Mutants of an antibody Fv against an HNH nuclease domain-containing protein

The starting design is an antibody Fv whose heavy chain (HC) and light chain (LC) loops rest on a largely basic face of its target, an HNH nuclease domain-containing protein.

Starting design: VH: QVQLVQSGAEVKKPGSSVKVSCKASGYTFSDYEYEWVRQAPGQGLEWMGIIYLDIDDTDYNQRFKGRVTITADESTSTAYMELSSLRSEDTAVYYCARDDREYGTRLALWGQGTLVTVSS VL: DIVMTQTPLSLSVTPGQPASISCRSSQSLLIGGDDFALHWYLQKPGQSPQLLIYEASNRFSGVPDRFSGSGSGTDFTLKISRVEAEDVGVYYCMQDVQWPSTFGQGTKLEIK

Target: MPKTEEWLDCGPEFPGHQASSLGRIKNPKGKILTPRPHNGALRVDIGKRAVMVHDVILKTFSGNPPNLNYRVKHLNEDRTDNREENLMWAQRKASK

A model of the two together, with the target as the first chain:
């Protein structure tokens, strides 16, 4: 079933920015940012700092990770597909 | 062949300006971002700024306090860096570089460098 | 600005022997998950810098597999498993997390 794109404010970490349920980010001037590749995923610059698109989307729609041992998981394993429904926080495995 | 070719060496007096060119060939110029990095003789690398052609925007290292201006001319596939109010400490080799789209890395393809000497 | 500190500033290596270069940052270079925006460049004598390692551990196109990168947070290492004569030059780390991007001071590698 098709879903209407939903936009939410990203909160104080990304002031004035909005994130969409389809994985887009809009700056305070209403411009949709063009992401660029980073290690098989997508990044943007917000302010003077680089961030991963999937982090902005998932933090906006689902809140911050429980702790520093969590990372974003793409459910379909396509790291460029940043639809909110494709993202979840998953605990990283301990290195062995 | 994919390359960036820069303009030739320049000798400038303090207080003047220099404009270095960086001509792209072998690919579609406007698909990429262009950055400038300088290196004083015997010294390390210093990032100066970037131009984003797709959104027509720039960002600069504030250490230059507005003395640097980066522009581009799509019709000639050429990026430019202009540094004004030159001082002797601006003597350096100036490099242009662009990103790599396949791996998403910055500063992946470099021009040959342009020596700018500022002396009285 | 994020300060990048390299050690050693100079090293001399017998051909065929390993080399290791450290890069430390004044702030974390994490941009998400396990992704660190730390890159390594080599400037051979008389040449422009060339990209070797991107995002801490990935070899750029055409870079021999004797080069490897590792590290996390603020502490990163470039290793050359068997140094060859063509590896001579100055190695720089660069952070790509916060504007302006900044480089380490450089590490000069020479052959003994």
């Amino acid at each position: 079933m098709p879903k209407t794109e939903e936009w939410l404010d990203c909160g104080p970490e990304f002031p004035g920015h909005q994130a969409s349920s389809l994985g887009r980010i809009k700056n305070p001037k209403g411009k949709i940012l063009t992401p660029r590749p980073h290690n098989g995923a997508l990044r943007v610059d917000i302010g003077k700092r680089a961030v991963m698109v999937h982090d902005v989307i998932l933090k906006t729609f689902s809140g911050n990770p429980p702790n520093l041992n969590y990372r974003v998981k793409h459910l379909n394993e396509d790291r460029t597909d940043n639809r909110e429904e494709n993202l979840m926080w998953a605990q990283r495995k301990a290195s062995k | 062949q994919v390359q960036l070719v820069q303009s030739g060496a320049e000798v400038k007096k303090p207080g003047s300006s220099v404009k270095v060119s960086c001509k792209a060939s072998g690919y579609t110029f406007s698909d990429y971002e262009y950055e400038w990095v300088r290196q004083a003789p015997g010294q390390g690398l210093e990032w100066m700024g970037i131009i984003y052609l797709d959104i027509d925007d720039t960002d600069y290292n504030q250490r230059f306090k507005g003395r640097v201006t980066i522009t581009a001319d799509e019709s000639t596939s050429t990026a430019y860096m202009e540094l004004s109010s030159l001082r002797s400490e601006d003597t350096a080799v100036y490099y242009c570089a662009r990103d790599d789209r396949e791996y998403g890395t910055r500063l992946a393809l470099w021009g040959q460098g342009t020596l700018v000497t500022v002396s009285s | 600005d994020i300060v990048m500190t390299q050690t050693p500033l100079s090293l001399s290596v017998t051909p065929g022997q390993p080399a290791s270069i450290s890069c430390r940052s004044s702030q974390s270079l994490l941009i998400g998950g396990d992704d660190f925006a730390l890159h390594w460049y080599l400037q051979k004598p008389g040449q422009s810098p060339q990209l070797l390692i991107y995002e801490a551990s990935n070899r750029f196109s055409g870079v021999p597999d004797r080069f490897s990168g590792s590290g996390s947070g603020t502490d990163f290492t470039l290793k050359i498993s068997r140094v060859e004569a063509e590896d001579v030059g100055v190695y720089y780390c660069m952070q790509d997390v916060q504007w302006p991007s900044t480089f380490g001071q450089g590490t000069k590698l020479e052959i003994k």

Numbering is sequential along each chain, and residues without an HC or LC label belong to the target. LC Val97 and LC Trp99 pair backbone to backbone with Ala50 and Lys48, while LC Ile31, LC Asp35 and LC Glu55 gather around His38. Salt bridges join LC Asp96 to Arg43, LC Asp34 to Arg71 and Arg92, and HC Asp59 to Lys48. None of these binders was made or assayed; all structures and outcomes are computed.

1. Would LC alanine 37 to tryptophan be a gain or a loss for binding? Neither one, by prediction. In CDR-L1, the alanine only grazes Arg43, whereas the tryptophan hydrogen-bonds to His38 and lies against it, Arg43, Ala50 and Met52. However, LC Ile31 and LC Asp35 stop packing against His38, so the large ring may simply trade old contacts for new. The starting design remains the running best.

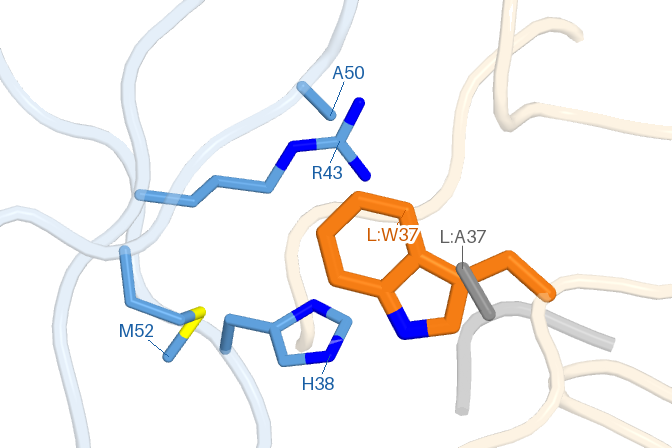
LC alanine 37 to tryptophan, with the old side chain gray, the new one orange, and target His38, Arg43, Ala50 and Met52 blue. These views use one predicted model apiece and draw its polar contacts as dashes; the text follows the consensus of the predictions, so the two can differ.

2. Is the LC valine 97 to tyrosine mutant a weaker or stronger partner for the target? Weaker, the prediction suggests. This CDR-L3 valine shares a backbone hydrogen bond with Ala50. A bulky ring might disturb that pairing, but the mutant cannot be placed reliably on the target, so this is conjecture. Valine stays.

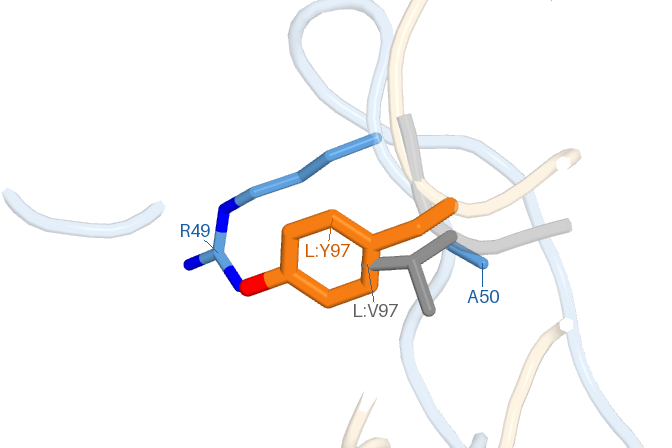
LC valine 97 to tyrosine, with target Arg49 and Ala50.

3. Does HC aspartate 31 to lysine weaken the interaction? No, the modelled interaction tightens. Neither residue at this CDR-H1 position keeps a stable hold on the target, so contacts do not explain the gain. The lysine joins the running best.

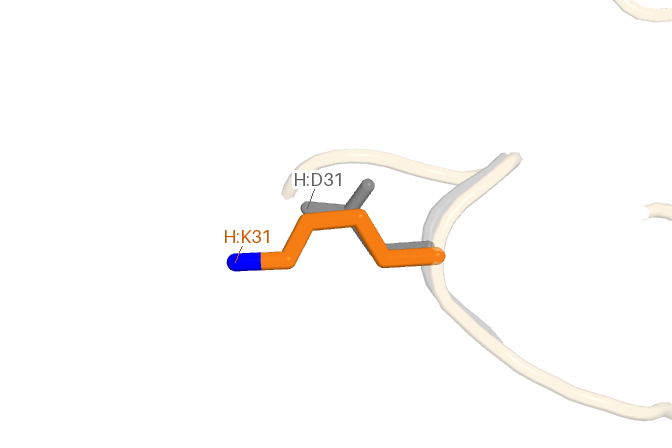
HC aspartate 31 to lysine, with the old binder laid onto the new pose and no target residue near enough to draw.

4. If we introduce LC tryptophan 99 to glutamate, should we expect the binder to improve? No, expect a decline. Both CDR-L3 residues rest against Lys48 and bond to its backbone, but only tryptophan also covers Asp45. The neighboring LC Gln98 loses its packing against Arg49 as well. Removing a broad ring and bringing a negative charge near Asp45 probably both hurt. The mutation is dropped.

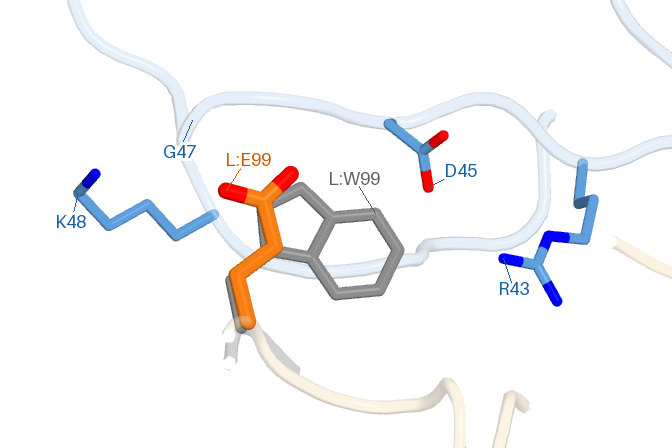
LC tryptophan 99 to glutamate, with target Arg43, Asp45, Gly47 and Lys48.

5. Suppose HC glutamate 33 to tryptophan and LC glycine 32 to serine are both present. Would this be a poorer binder? No, it is predicted to be a better one. At HC position 33, a salt bridge with Arg36 gives way to packing against that arginine, and a like charge near Asp45 disappears. In CDR-L1, the glycine merely brushes Met52 and Asp55, while the serine hydrogen-bonds to Asp55. Nearby, LC Ile31 gains packing against Arg43 and Val51, though the loop's salt bridges to Arg79 and Arg92 are lost, as is the bond from HC Tyr52 to Asp45. This comparison cannot credit either mutation alone, and both are carried forward.

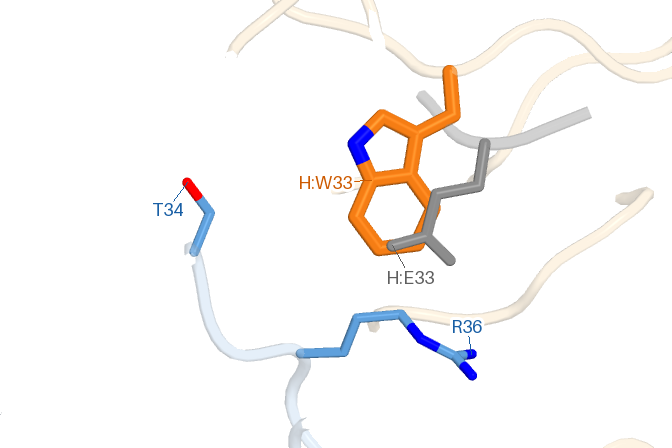
HC glutamate 33 to tryptophan, with target Thr34 and Arg36.

6. Would LC aspartate 34 to glycine be a gain or a loss for binding? A large predicted loss. In the running best this aspartate only skims Asn39, and the mutant has no dependable pose, so contacts say little. Glycine may loosen CDR-L1, and it removes a charge suited to a basic surface. The aspartate is kept.

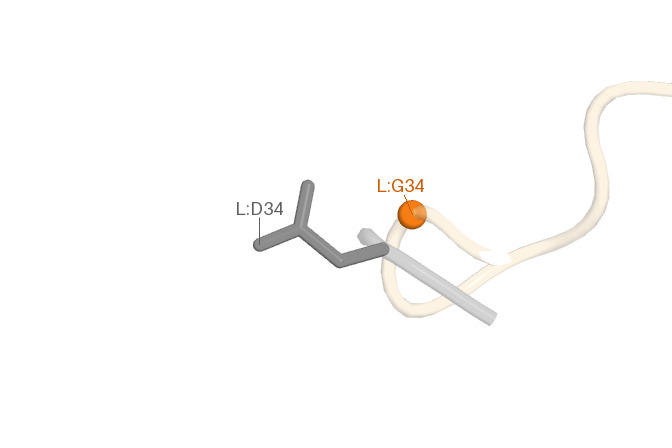
LC aspartate 34 to glycine, with no target residue close enough to show.

7. Is the LC tryptophan 99 to tyrosine mutant a weaker or stronger partner? Apparently neither, as modelled. Like tryptophan here, tyrosine hydrogen-bonds to Asp45, lies against Asp45 and Lys48, and keeps the backbone pairing. Set beside the glutamate result, this suggests that an aromatic ring bearing a hydrogen-bond donor suits the site. The running best retains tryptophan.

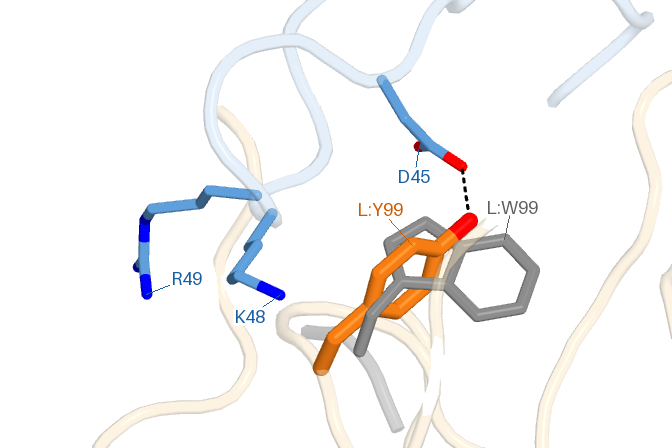
LC tryptophan 99 to tyrosine, with target Asp45, Lys48 and Arg49.

8. Does LC serine 101 to valine weaken the interaction? No, it is computed to tighten. Neither CDR-L3 residue steadily touches the target. Elsewhere, LC Asp35 settles against Met52 and LC Glu55 against Asn39, while HC Asp59 loses its salt bridge to Lys48. These mixed changes give no clear explanation, although a branched side chain might steady the loop. Valine is carried forward.

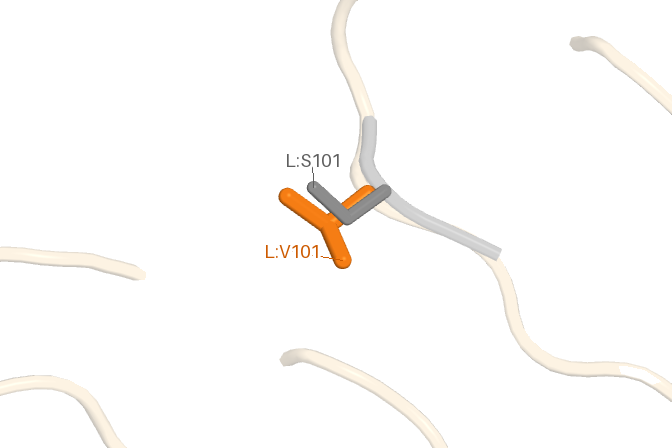
LC serine 101 to valine, with no target residue within drawing range.

9. If we introduce HC glycine 104 to leucine together with LC aspartate 96 to glutamine, should we expect improvement? No, expect a steep decline. The CDR-H3 glycine hardly reaches Pro37, whereas the CDR-L3 aspartate holds Arg43 through a salt bridge and a backbone hydrogen bond. Neutral glutamine cannot supply that charge pairing, and leucine might crowd its surroundings. With two mutations and no reliable pose, the cause stays open. Neither is kept.

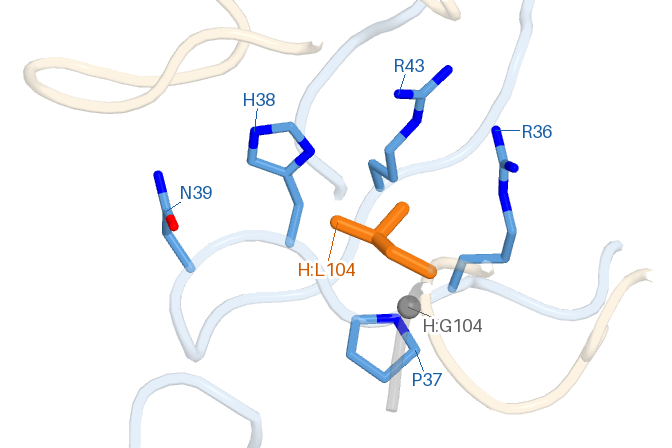
HC glycine 104 to leucine, with the mutant laid onto the earlier design's pose beside target Arg36, Pro37, His38, Asn39 and Arg43.

10. Suppose LC glutamine 98 to glutamate is present. Would the binder become poorer? No, it is predicted to be about as good as before. A hydrogen bond from this CDR-L3 position to Arg49 becomes a salt bridge. The added attraction may be offset by the cost of drawing a charged group away from water. Glutamine stays.

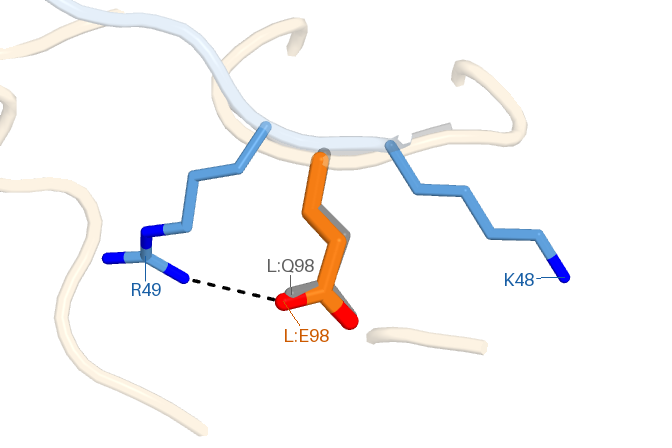
LC glutamine 98 to glutamate, with target Lys48 and Arg49.

11. Would HC tryptophan 33 to glutamate be a gain or a loss for binding? A predicted gain. Restoring the starting CDR-H1 residue exchanges packing against Thr34 and Arg36 for a salt bridge with Arg36, despite the like charge of nearby Asp45. HC Tyr52 regains its hydrogen bond to Asp45, and HC Ile55 meets Leu33, so the tryptophan may be hindering CDR-H2. By inference, LC Ser32 is the likelier source of the gain in mutant 5, although the background now differs. Glutamate enters the running best.

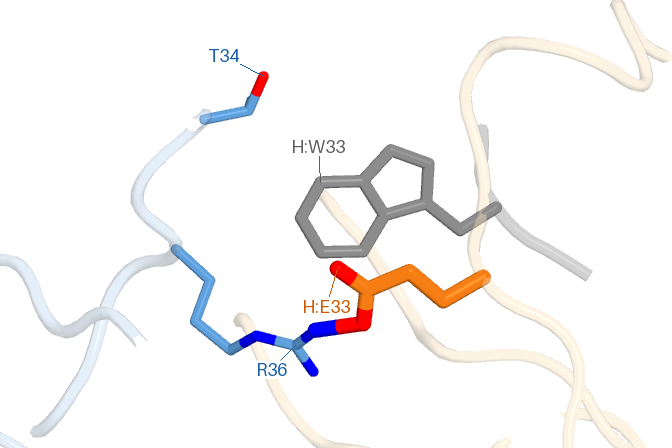
HC tryptophan 33 to glutamate, with target Thr34 and Arg36.

12. Is the LC glutamate 55 to threonine mutant a weaker or stronger partner? Neither, it appears from the prediction. The CDR-L2 glutamate hydrogen-bonds to His38 and the backbone of Asn39. Shorter threonine gives up those bonds but nestles against both residues, which seems to serve about as well. Glutamate is retained.

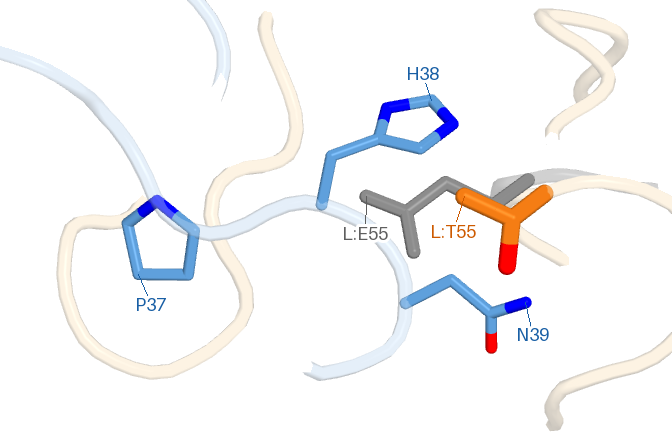
LC glutamate 55 to threonine, with target Pro37, His38 and Asn39.

13. Does HC tyrosine 32 to leucine weaken the interaction? No, the predicted interaction grows tighter. This CDR-H1 position has no lasting target contact with either side chain, but HC Asp54 now packs against Thr34. The benefit may be indirect, through the way adjacent loops sit together. Leucine joins the running best.

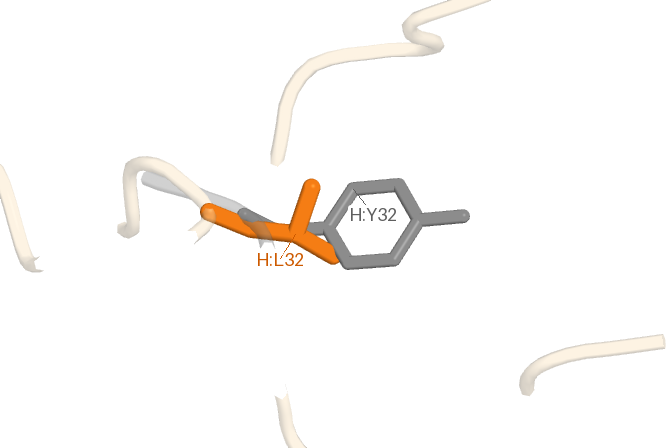
HC tyrosine 32 to leucine, with no target residue near enough to appear.

14. If we introduce HC glutamate 33 to alanine, should we expect the binder to improve? No, expect no meaningful change. Alanine forfeits the salt bridge with Arg36 but also removes the repulsion from Asp45, and the two effects may cancel. Since so small a residue suffices, mutant 11 may owe more to shedding bulk than to regaining charge. Glutamate stays.

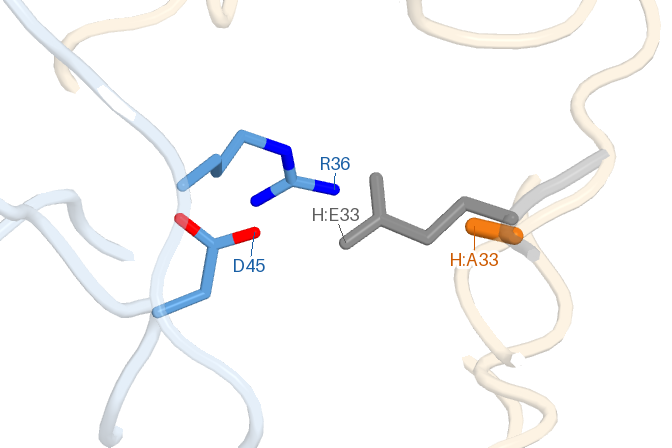
HC glutamate 33 to alanine, with target Arg36 and Asp45.

15. Suppose HC aspartate 54 to arginine is present. Would this be a poorer binder? Yes, a far poorer one by prediction. The CDR-H2 aspartate hydrogen-bonds to both the backbone and side chain of Thr34, which arginine scarcely contacts. Its neighbors slip too: HC Tyr52 and HC Ile55 lose packing against Asp45 and Leu33, and HC Asp56 loses a backbone hydrogen bond to Lys29. Replacing a short acceptor with a long cation near target lysines plausibly unseats the loop. The mutation is dropped.

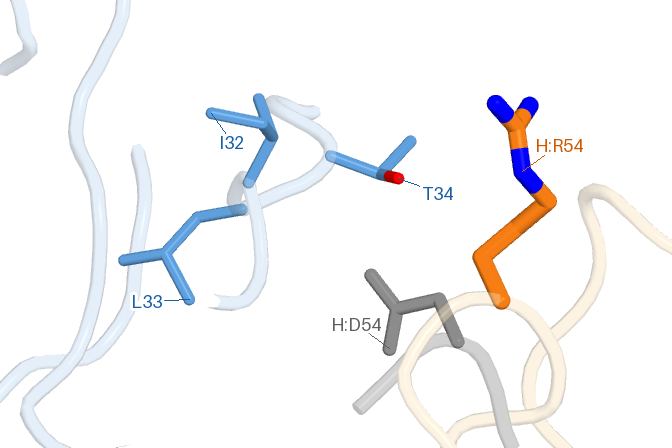
HC aspartate 54 to arginine, with target Ile32, Leu33 and Thr34.

16. Would HC glycine 104 to isoleucine be a gain or a loss for binding? Neither one, as computed. Glycine lightly touches Arg36 and Pro37, while isoleucine makes a backbone hydrogen bond to the first and leans on the second. Hydrogen bonds lost from HC Asp56 to Lys29 and from LC Glu55 to His38 may balance this. Glycine remains.

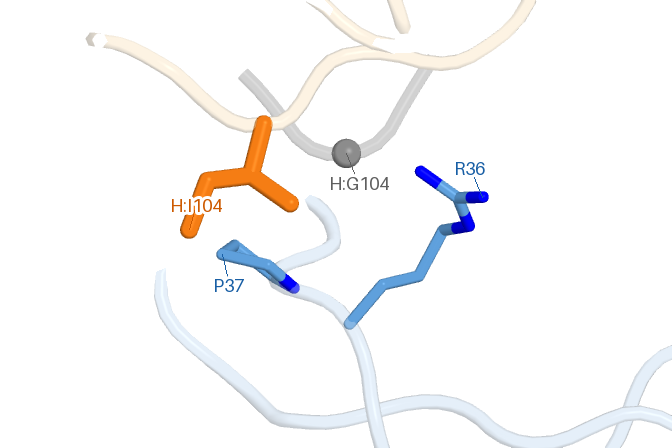
HC glycine 104 to isoleucine, with target Arg36 and Pro37.

17. Is a mutant combining HC tyrosine 103 to methionine and HC glycine 104 to histidine a weaker or stronger partner? Apparently neither, in the model. Methionine, like tyrosine, only grazes Pro37. Histidine makes the same contacts as isoleucine, and LC Glu55 again loses its bond to His38. Neither mutation is kept. This tolerance of bulk at HC position 104 points to the loss of LC Asp96 as the likelier trouble in mutant 9, though that mutation is never tried alone.

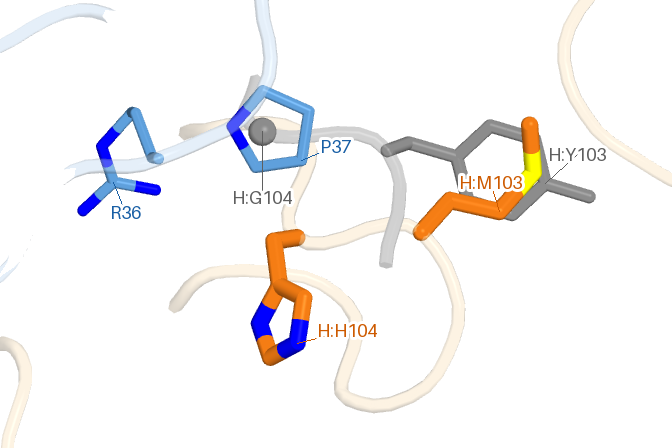
HC glycine 104 to histidine and HC tyrosine 103 to methionine, with target Arg36 and Pro37.

The overall best is mutant 13, which has a confidently modelled interface and is predicted to bind far better than the start. It carries HC aspartate 31 to lysine, HC tyrosine 32 to leucine, LC glycine 32 to serine and LC serine 101 to valine.

Its sequence: VH: QVQLVQSGAEVKKPGSSVKVSCKASGYTFSKLEYEWVRQAPGQGLEWMGIIYLDIDDTDYNQRFKGRVTITADESTSTAYMELSSLRSEDTAVYYCARDDREYGTRLALWGQGTLVTVSS VL: DIVMTQTPLSLSVTPGQPASISCRSSQSLLISGDDFALHWYLQKPGQSPQLLIYEASNRFSGVPDRFSGSGSGTDFTLKISRVEAEDVGVYYCMQDVQWPVTFGQGTKLEIK

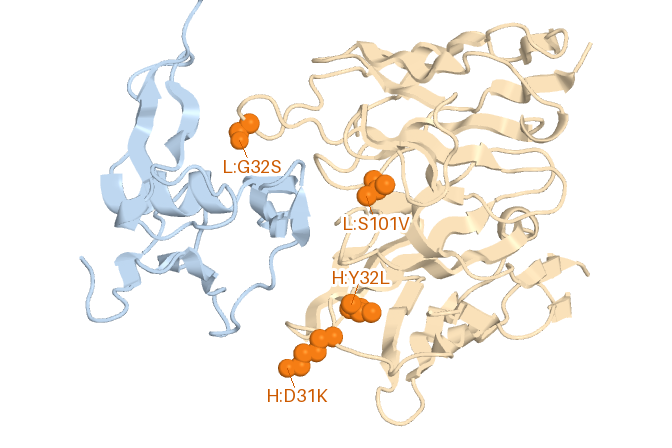
The whole final complex, with the target pale blue, the binder pale orange, and side chains that differ from the start as orange spheres.

What does this target want from a binder? The predictions favor short acidic side chains at HC position 54 against Thr34, at LC position 34, which pairs with Arg92 in the final model, and probably at LC position 96 against Arg43. Along the backbone pairing with Lys48 and Ala50, they favor tryptophan or tyrosine at LC position 99 and valine over tyrosine at LC position 97. Hydrophobic LC Ile31 covers His38 and Met52, and a small donor at LC position 32 appears to suit Asp55. HC Lys31, HC Leu32 and LC Val101 are favored without steady target contact, while LC positions 37, 55 and 98 and HC position 104 accept some substitutions without gain. The changes to avoid, by these predictions, are arginine at HC position 54, tryptophan at HC position 33, glycine at LC position 34 and glutamate at LC position 99.